Side-chain swaps in a minibinder against a Streptomyces endonuclease domain-containing protein

The target was an endonuclease domain-containing protein from Streptomyces.

Target sequence: MTAPACHSWPYLRAVPLPGQDPVDLLVTWQANRCAACGHPSPGDLVADHCHQSGLLRGLLCGICNTVEGTAPPRHPRWLHYRTLTPALILGVHLRYNRAVRRRLSAALAHPVPHGSPA

Starting minibinder: MTEEEIERLIQKFIEMLKQGVSSEEIKSQLRAVGIDPDIVDELFRDLEKIPDPEGRQHLMRIVLEVELAKLAAQ

Computed backbone of the complex, before any changes:
Amino acid sequence: MTAPACHSWPYLRAVPLPGQDPVDLLVTWQANRCAACGHPSPGDLVADHCHQSGLLRGLLCGICNTVEGTAPPRHPRWLHYRTLTPALILGVHLRYNRAVRRRLSAALAHPVPHGSPA
Amino acid sequence: MTEEEIERLIQKFIEMLKQGVSSEEIKSQLRAVGIDPDIVDELFRDLEKIPDPEGRQHLMRIVLEVELAKLAAQ
Repeated sequence: MTAPACHSWPYLRAVPLPGQDPVDLLVTWQANRCAACGHPSPGDLVADHCHQSGLLRGLLCGICNTVEGTAPPRHPRWLHYRTLTPALILGVHLRYNRAVRRRLSAALAHPVPHGSPA
Repeated sequence: MTEEEIERLIQKFIEMLKQGVSSEEIKSQLRAVGIDPDIVDELFRDLEKIPDPEGRQHLMRIVLEVELAKLAAQ
């Protein structure tokens, strides 16, 4: 069974709690899984963002980030990813800047397994 | 290169993974098709982190879909 992309993951823990940090929500929901290939990538996830809007999309493993960035513009897999990213699924709207990058790095250093309380 | 030829190559490389062909042989053939050696090396570093065969096959497909489409567009 191949690990599916994030648009097929269960949403049971996607509902934000009041006051929940959106970075913690995203990192907890992804549970060290790459949003594109679905495989655990602890320590190796990198942030993906939309260059047009500057908004954070989600976390990808190294190779998926590389191929997403160079994929032909209309490639169906990557169009689908961009319409159903972790940020869109969770309602997270964060501009990818130095503060968000530092916060992501800190949150990823203390990963929480999928299904654990945030 | 046509979409049919791209799919045939993807299936070839997935079958090599299934048959346990060495990483070095698979990398060599990927480079020979014209895929950037740096991408081939990055792919195999990430494949090593995936313990299940179906997951490795899935990642191979994801990457080759892009890389072969790029070659076809040249």

All structures and binding effects described here are model predictions and should not be taken for experimental findings.

1. The H58N variant's predicted affinity was far higher than that of the starting design. In the binder's fourth helix, histidine had rested against target T2 and C37 and hydrogen-bonded to the backbone of A3. Asparagine gave up the packing but bonded to the backbones of both A3 and C37, suggesting that a compact amide suited these exposed main-chain groups. The variant became the current lead.

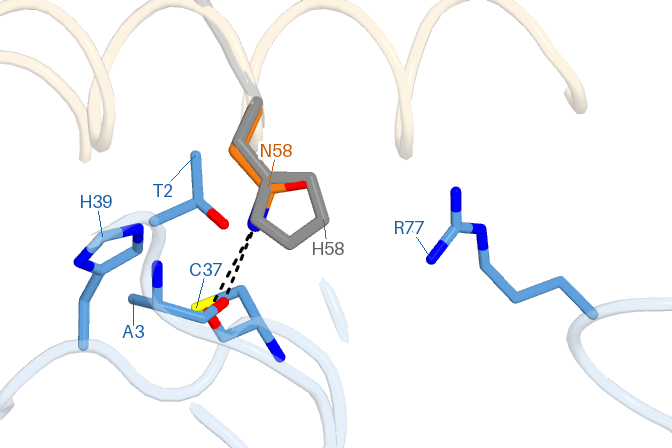
H58N near target T2, A3, C37, H39 and R77, with the old side chain gray, the new one orange and target residues blue. Only one of the repeated predictions is pictured each time, with dashes for its possible hydrogen bonds; a bond that most other predictions lack is treated as absent in the text.

2. For K49I, the prediction was a steep decline in affinity from the current lead. The lysine, in the binder's third helix, had formed a salt bridge with D44 in a target loop. Isoleucine had neither the charge nor the reach to replace it, which probably explained why no reliable complex emerged. Lysine stayed.

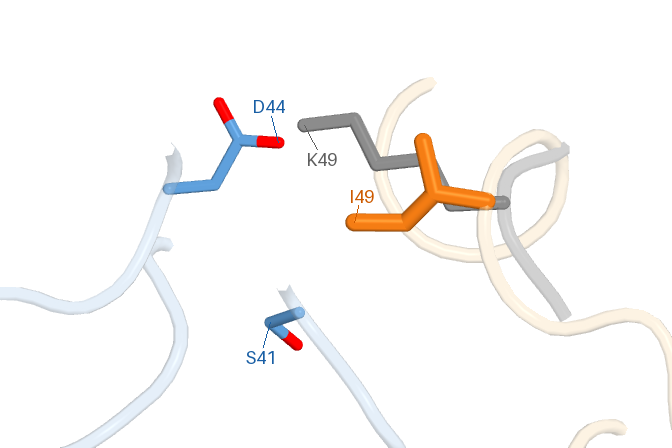
K49I, laid onto the earlier design's pose, near target S41 and D44.

3. Pairing K49I with I62V was predicted to make the binder far less potent at binding than the current lead. Besides removing the salt bridge, the pair shortened a fourth-helix side chain that had packed against target C37 and R77. The binding arrangement was uncertain, but since K49I had done similar harm alone, little could be learned about valine. Neither swap was kept.

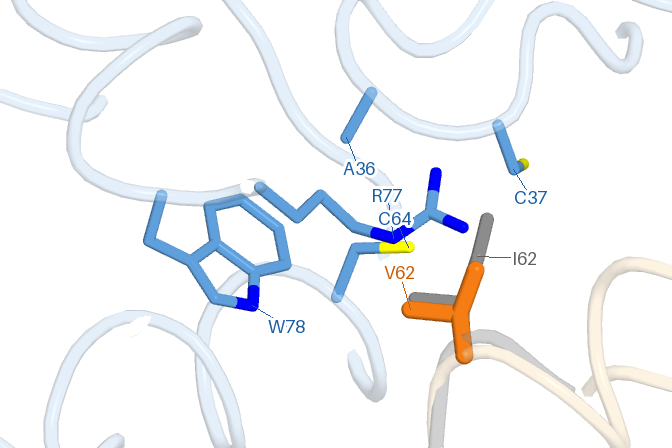
I62V, laid onto the earlier design's pose, near target A36, C37, C64, R77 and W78.

4. With V40I and E54A, the modelled affinity was higher than the current lead's. Binder position 40, in the third helix, made no lasting target contact as either residue. In the fourth helix, E54 had lain against target T2, whereas alanine only grazed M1. These contacts did not explain the gain, and neither swap could be credited separately. Both passed into the new lead.

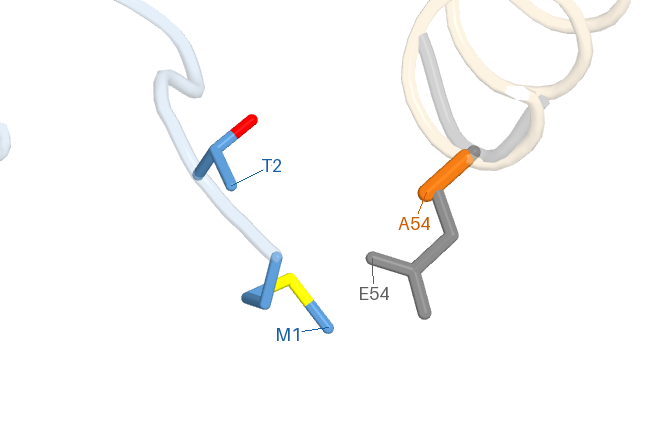
E54A near target M1 and T2.

5. E42Y with I50L brought a predicted decline from the current lead. Glutamate 42, in the binder's third helix, had packed on target I63 and hydrogen-bonded to its backbone and to T66. Tyrosine lay against G62 and I63 but made neither bond. Leucine at loop position 50 preserved the contact with target H39. Elsewhere, binder N58 gained a hydrogen bond to H39, while binder D46 came close to the like-charged target D44. Lost bonds and charge repulsion may both have contributed, and the pair was dropped.

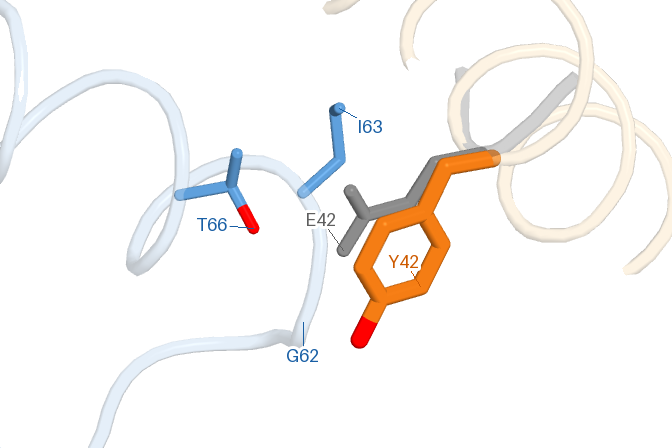
E42Y near target G62, I63 and T66.

6. The combination of L43I and I62E was expected to leave the binder far less potent than the current lead. Binder L43, in the third helix, had packed against target I63, and binder I62 against C37 and R77. Although glutamate might seem a natural partner for arginine, it put a charge where a hydrocarbon had fitted, while isoleucine altered the branching at 43. Either could have accounted for the lack of a dependable pose, and both were discarded.

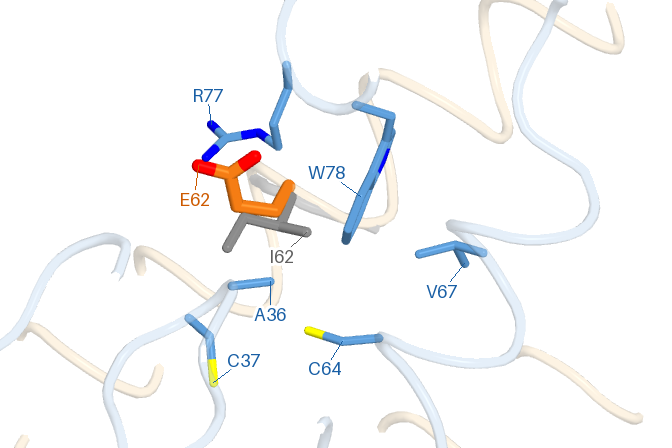
I62E, laid onto the earlier design's pose, near target A36, C37, C64, V67, R77 and W78.

7. The variant carrying L43V and L59I had far lower computed affinity than the current lead. Both binder leucines had touched target I63, and L59, in the fourth helix, had also touched C37. The replacements remained hydrophobic but branched next to the backbone, a shape that packs differently and is less comfortable in a helix. This may have been why the model settled on no convincing complex. Both leucines stayed.

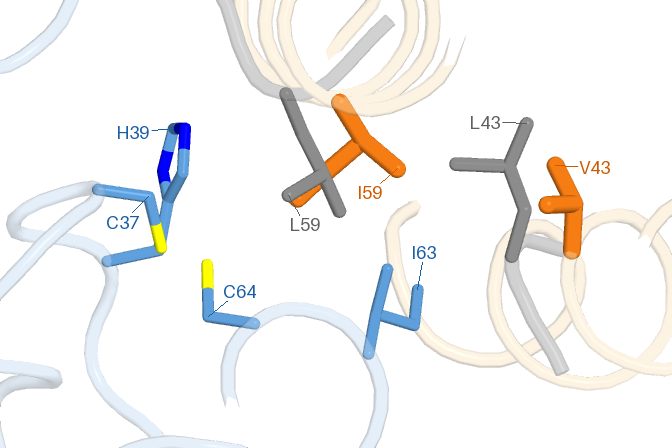
L59I and L43V near target C37, H39, I63 and C64.

8. The forecast for E42D with R61E was a sharp drop from the current lead's affinity. Aspartate shortened the binder side chain that had bonded to target T66 and the I63 backbone. The other swap reversed the charge of a fourth-helix residue that had only brushed target R77. With no trustworthy pose to inspect, the loss could not be assigned to either, and the lead was unchanged.

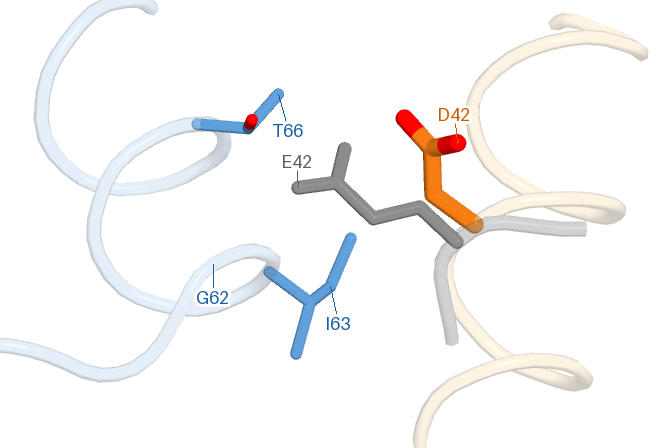
E42D near target G62, I63 and T66.

9. V66F together with K70Q was predicted to weaken binding greatly relative to the current lead. Late in the binder's fourth helix, V66 had nestled against target V67 and A71, and K70 had packed on and hydrogen-bonded to T70. A phenyl ring may have crowded the valine's site, or the shorter glutamine may have missed the threonine. The complex could not be modelled with confidence, and the pair was set aside.

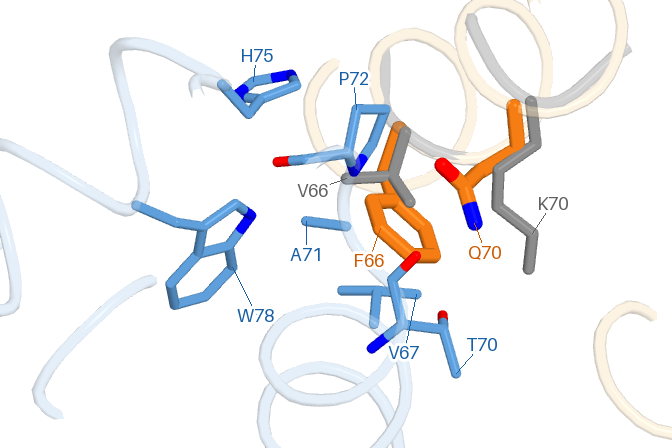
V66F and K70Q, laid onto the earlier design's pose, near target V67, T70, A71, P72, H75 and W78.

10. The A73E variant's predicted affinity was about the same as the current lead's. Alanine, near the binder's C terminus, had made no consistent target contact. Glutamate reached target P72, but this peripheral touch offered its charge no partner and apparently added little. Alanine was retained.

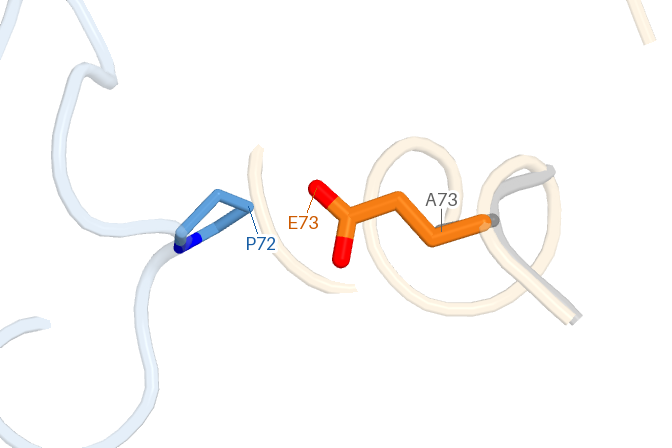
A73E near target P72.

11. For V66M, the calculation showed a large fall in affinity from the current lead. Methionine replaced the binder's compact contact with target V67 and A71 with a longer, flexible chain, and no credible pose resulted. This single swap suggested that hydrophobicity was insufficient here and that space was limited, in keeping with the earlier phenylalanine variant. Valine stayed.

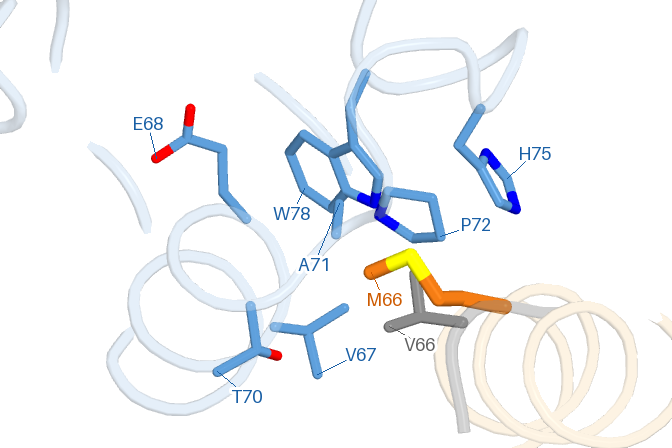
V66M near target V67, E68, T70, A71, P72, H75 and W78.

12. L43I combined with R61V was predicted to render the binder much less potent than the current lead. The swaps altered the leucine against target I63 and removed the arginine that had skimmed target R77, leaving the binding mode unresolved. Every variant with a beta-branched residue at binder position 43 had fared badly, as had both that replaced R61, but each carried a second swap. Neither change was adopted.

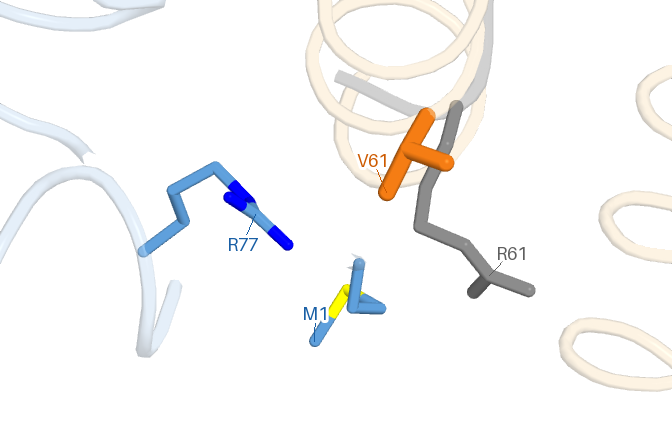
R61V near target M1 and R77.

13. With K49Y and E67D, the modelled affinity was far below the current lead's, and the pair was not kept. Tyrosine could not reproduce the binder lysine's salt bridge with target D44, while aspartate shortened a fourth-helix residue that had made only glancing contact with target V67 and T70. No reliable pose was found. Loss of the positive charge was a plausible cause, as with K49I, although E67D was not tested alone.

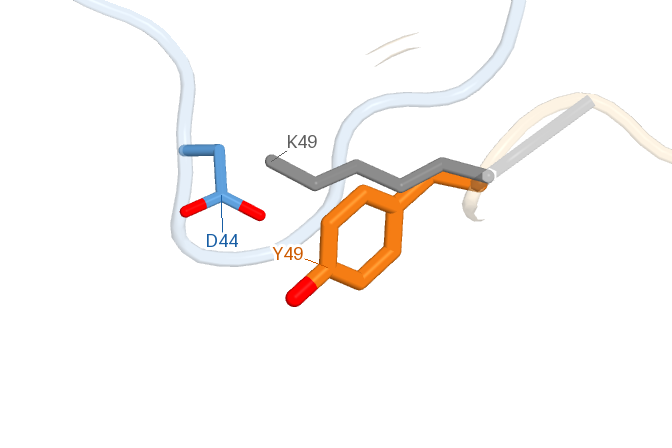
K49Y, laid onto the earlier design's pose, near target D44.

14. D46E with N58Y registered a predicted decline from the current lead. In the binder's third helix, D46 had packed on target I63 and bonded to its backbone; glutamate instead bonded to S41 and packed on C61 and I63. Tyrosine 58 traded asparagine's bond to the C37 backbone for packing on target P4, C37 and R77 and a hydrogen bond to R77. Binder V66 also gained contact with target W78. The richer contacts did not explain the decline, and the lead stood.

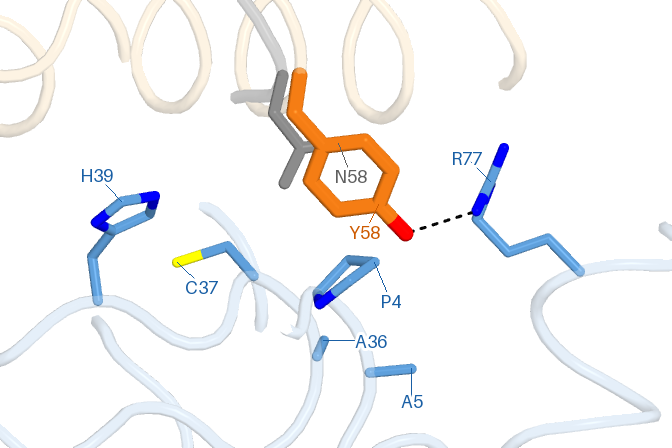
N58Y near target P4, A5, A36, C37, H39 and R77.

15. L43F with D46E was expected to make the binder more potent than the current lead. Phenylalanine preserved the packing on target I63 with a broader face, and glutamate again reached S41, C61 and I63. Binder K49 gained a hydrogen bond to S41, while binder V63 lost contact with target V67. Better coverage of I63 and the bonds to S41 may have helped, though neither swap was isolated. The result also cast suspicion on N58Y in the preceding variant. Both swaps entered the new lead.

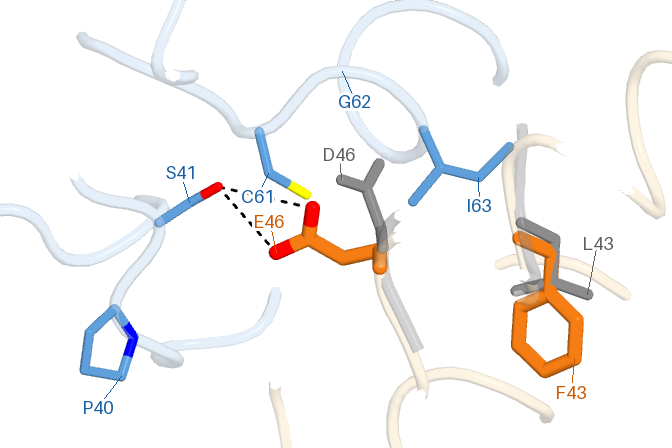
D46E and L43F near target P40, S41, C61, G62 and I63.

16. The variant with D52N and I62T had far lower predicted affinity than the current lead and no well-defined pose. Binder D52, in a loop, had scarcely met target H39, whereas I62 had packed against C37 and R77. A smaller, polar threonine probably served that patch poorly, consistent with the other variants that replaced I62, although a role for D52N remained possible. Both were dropped.

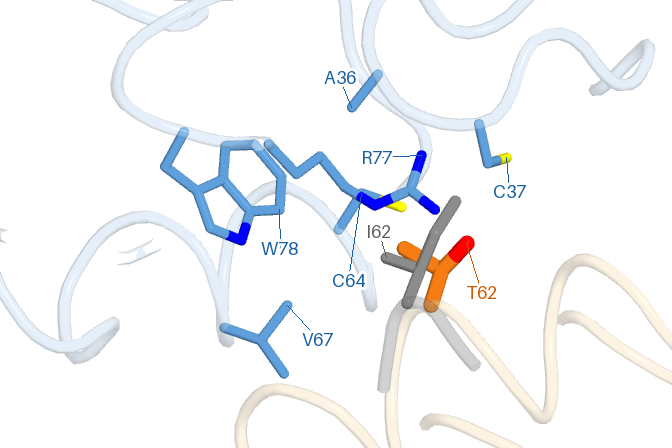
I62T near target A36, C37, C64, V67, R77 and W78.

17. For E42D alone, the prediction was little departure from the current lead's affinity. Aspartate still touched target I63 but lost the packing on G62 and both hydrogen bonds, and binder F43 lost its contact with I63. Those bonds thus seemed dispensable in this setting. The result pointed toward R61E in variant 8, though the lead had changed in between. Glutamate was retained.

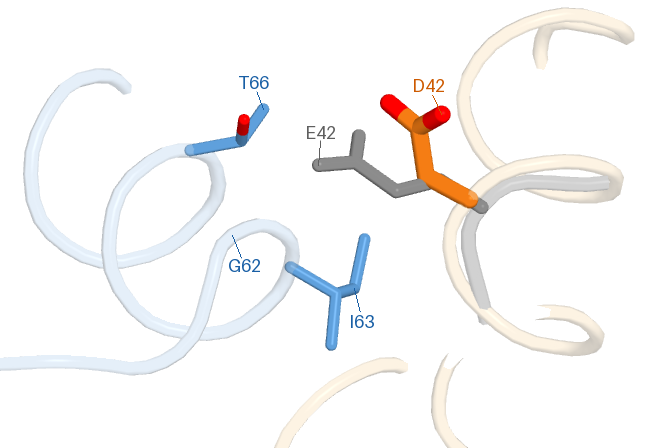
E42D near target G62, I63 and T66.

The best design overall was variant 15, carrying V40I, L43F, D46E, E54A and H58N. Its interface was modelled with confidence, and its predicted binding was far better than that of the starting design.

Final sequence: MTEEEIERLIQKFIEMLKQGVSSEEIKSQLRAVGIDPDIIDEFFRELEKIPDPAGRQNLMRIVLEVELAKLAAQ

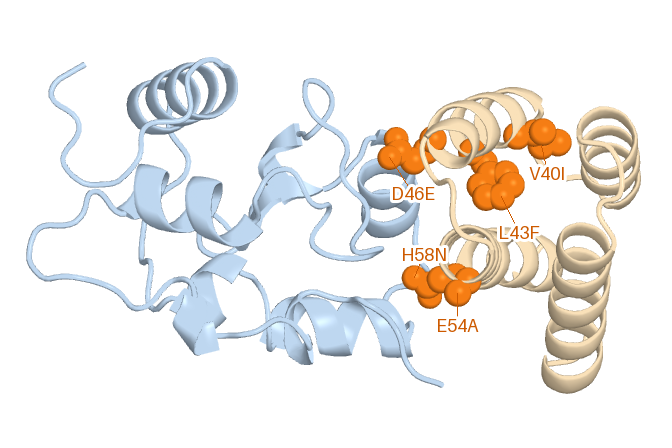
The whole final complex, with the target pale blue, the binder pale orange and side chains that differ from the start as orange spheres.

The predictions favored a hydrophobic center, with binder F43, L59 and V63 around target I63, L59 and I62 against C37, and a compact V66 against V67 and A71. Around it they favored a positive side chain at binder position 49 for target D44 and, alongside F43, a glutamate at 46 reaching S41. A small amide was preferred at 58, although it made no steady contact in the final model. Binder position 42 accepted either acidic residue. Binder I50 on target H39, E65 against H75 and salt-bridged to R77, and K70 bonded to T70 completed the interface, though their individual importance was not established.

The clearest changes to avoid were an uncharged, hydrophobic residue at binder position 49 and a longer side chain at 66. On the weaker evidence of paired swaps, the predictions also disfavored beta-branching at 43 or 59, smaller or polar residues at 62, tyrosine at 42 or 58, and replacement of R61.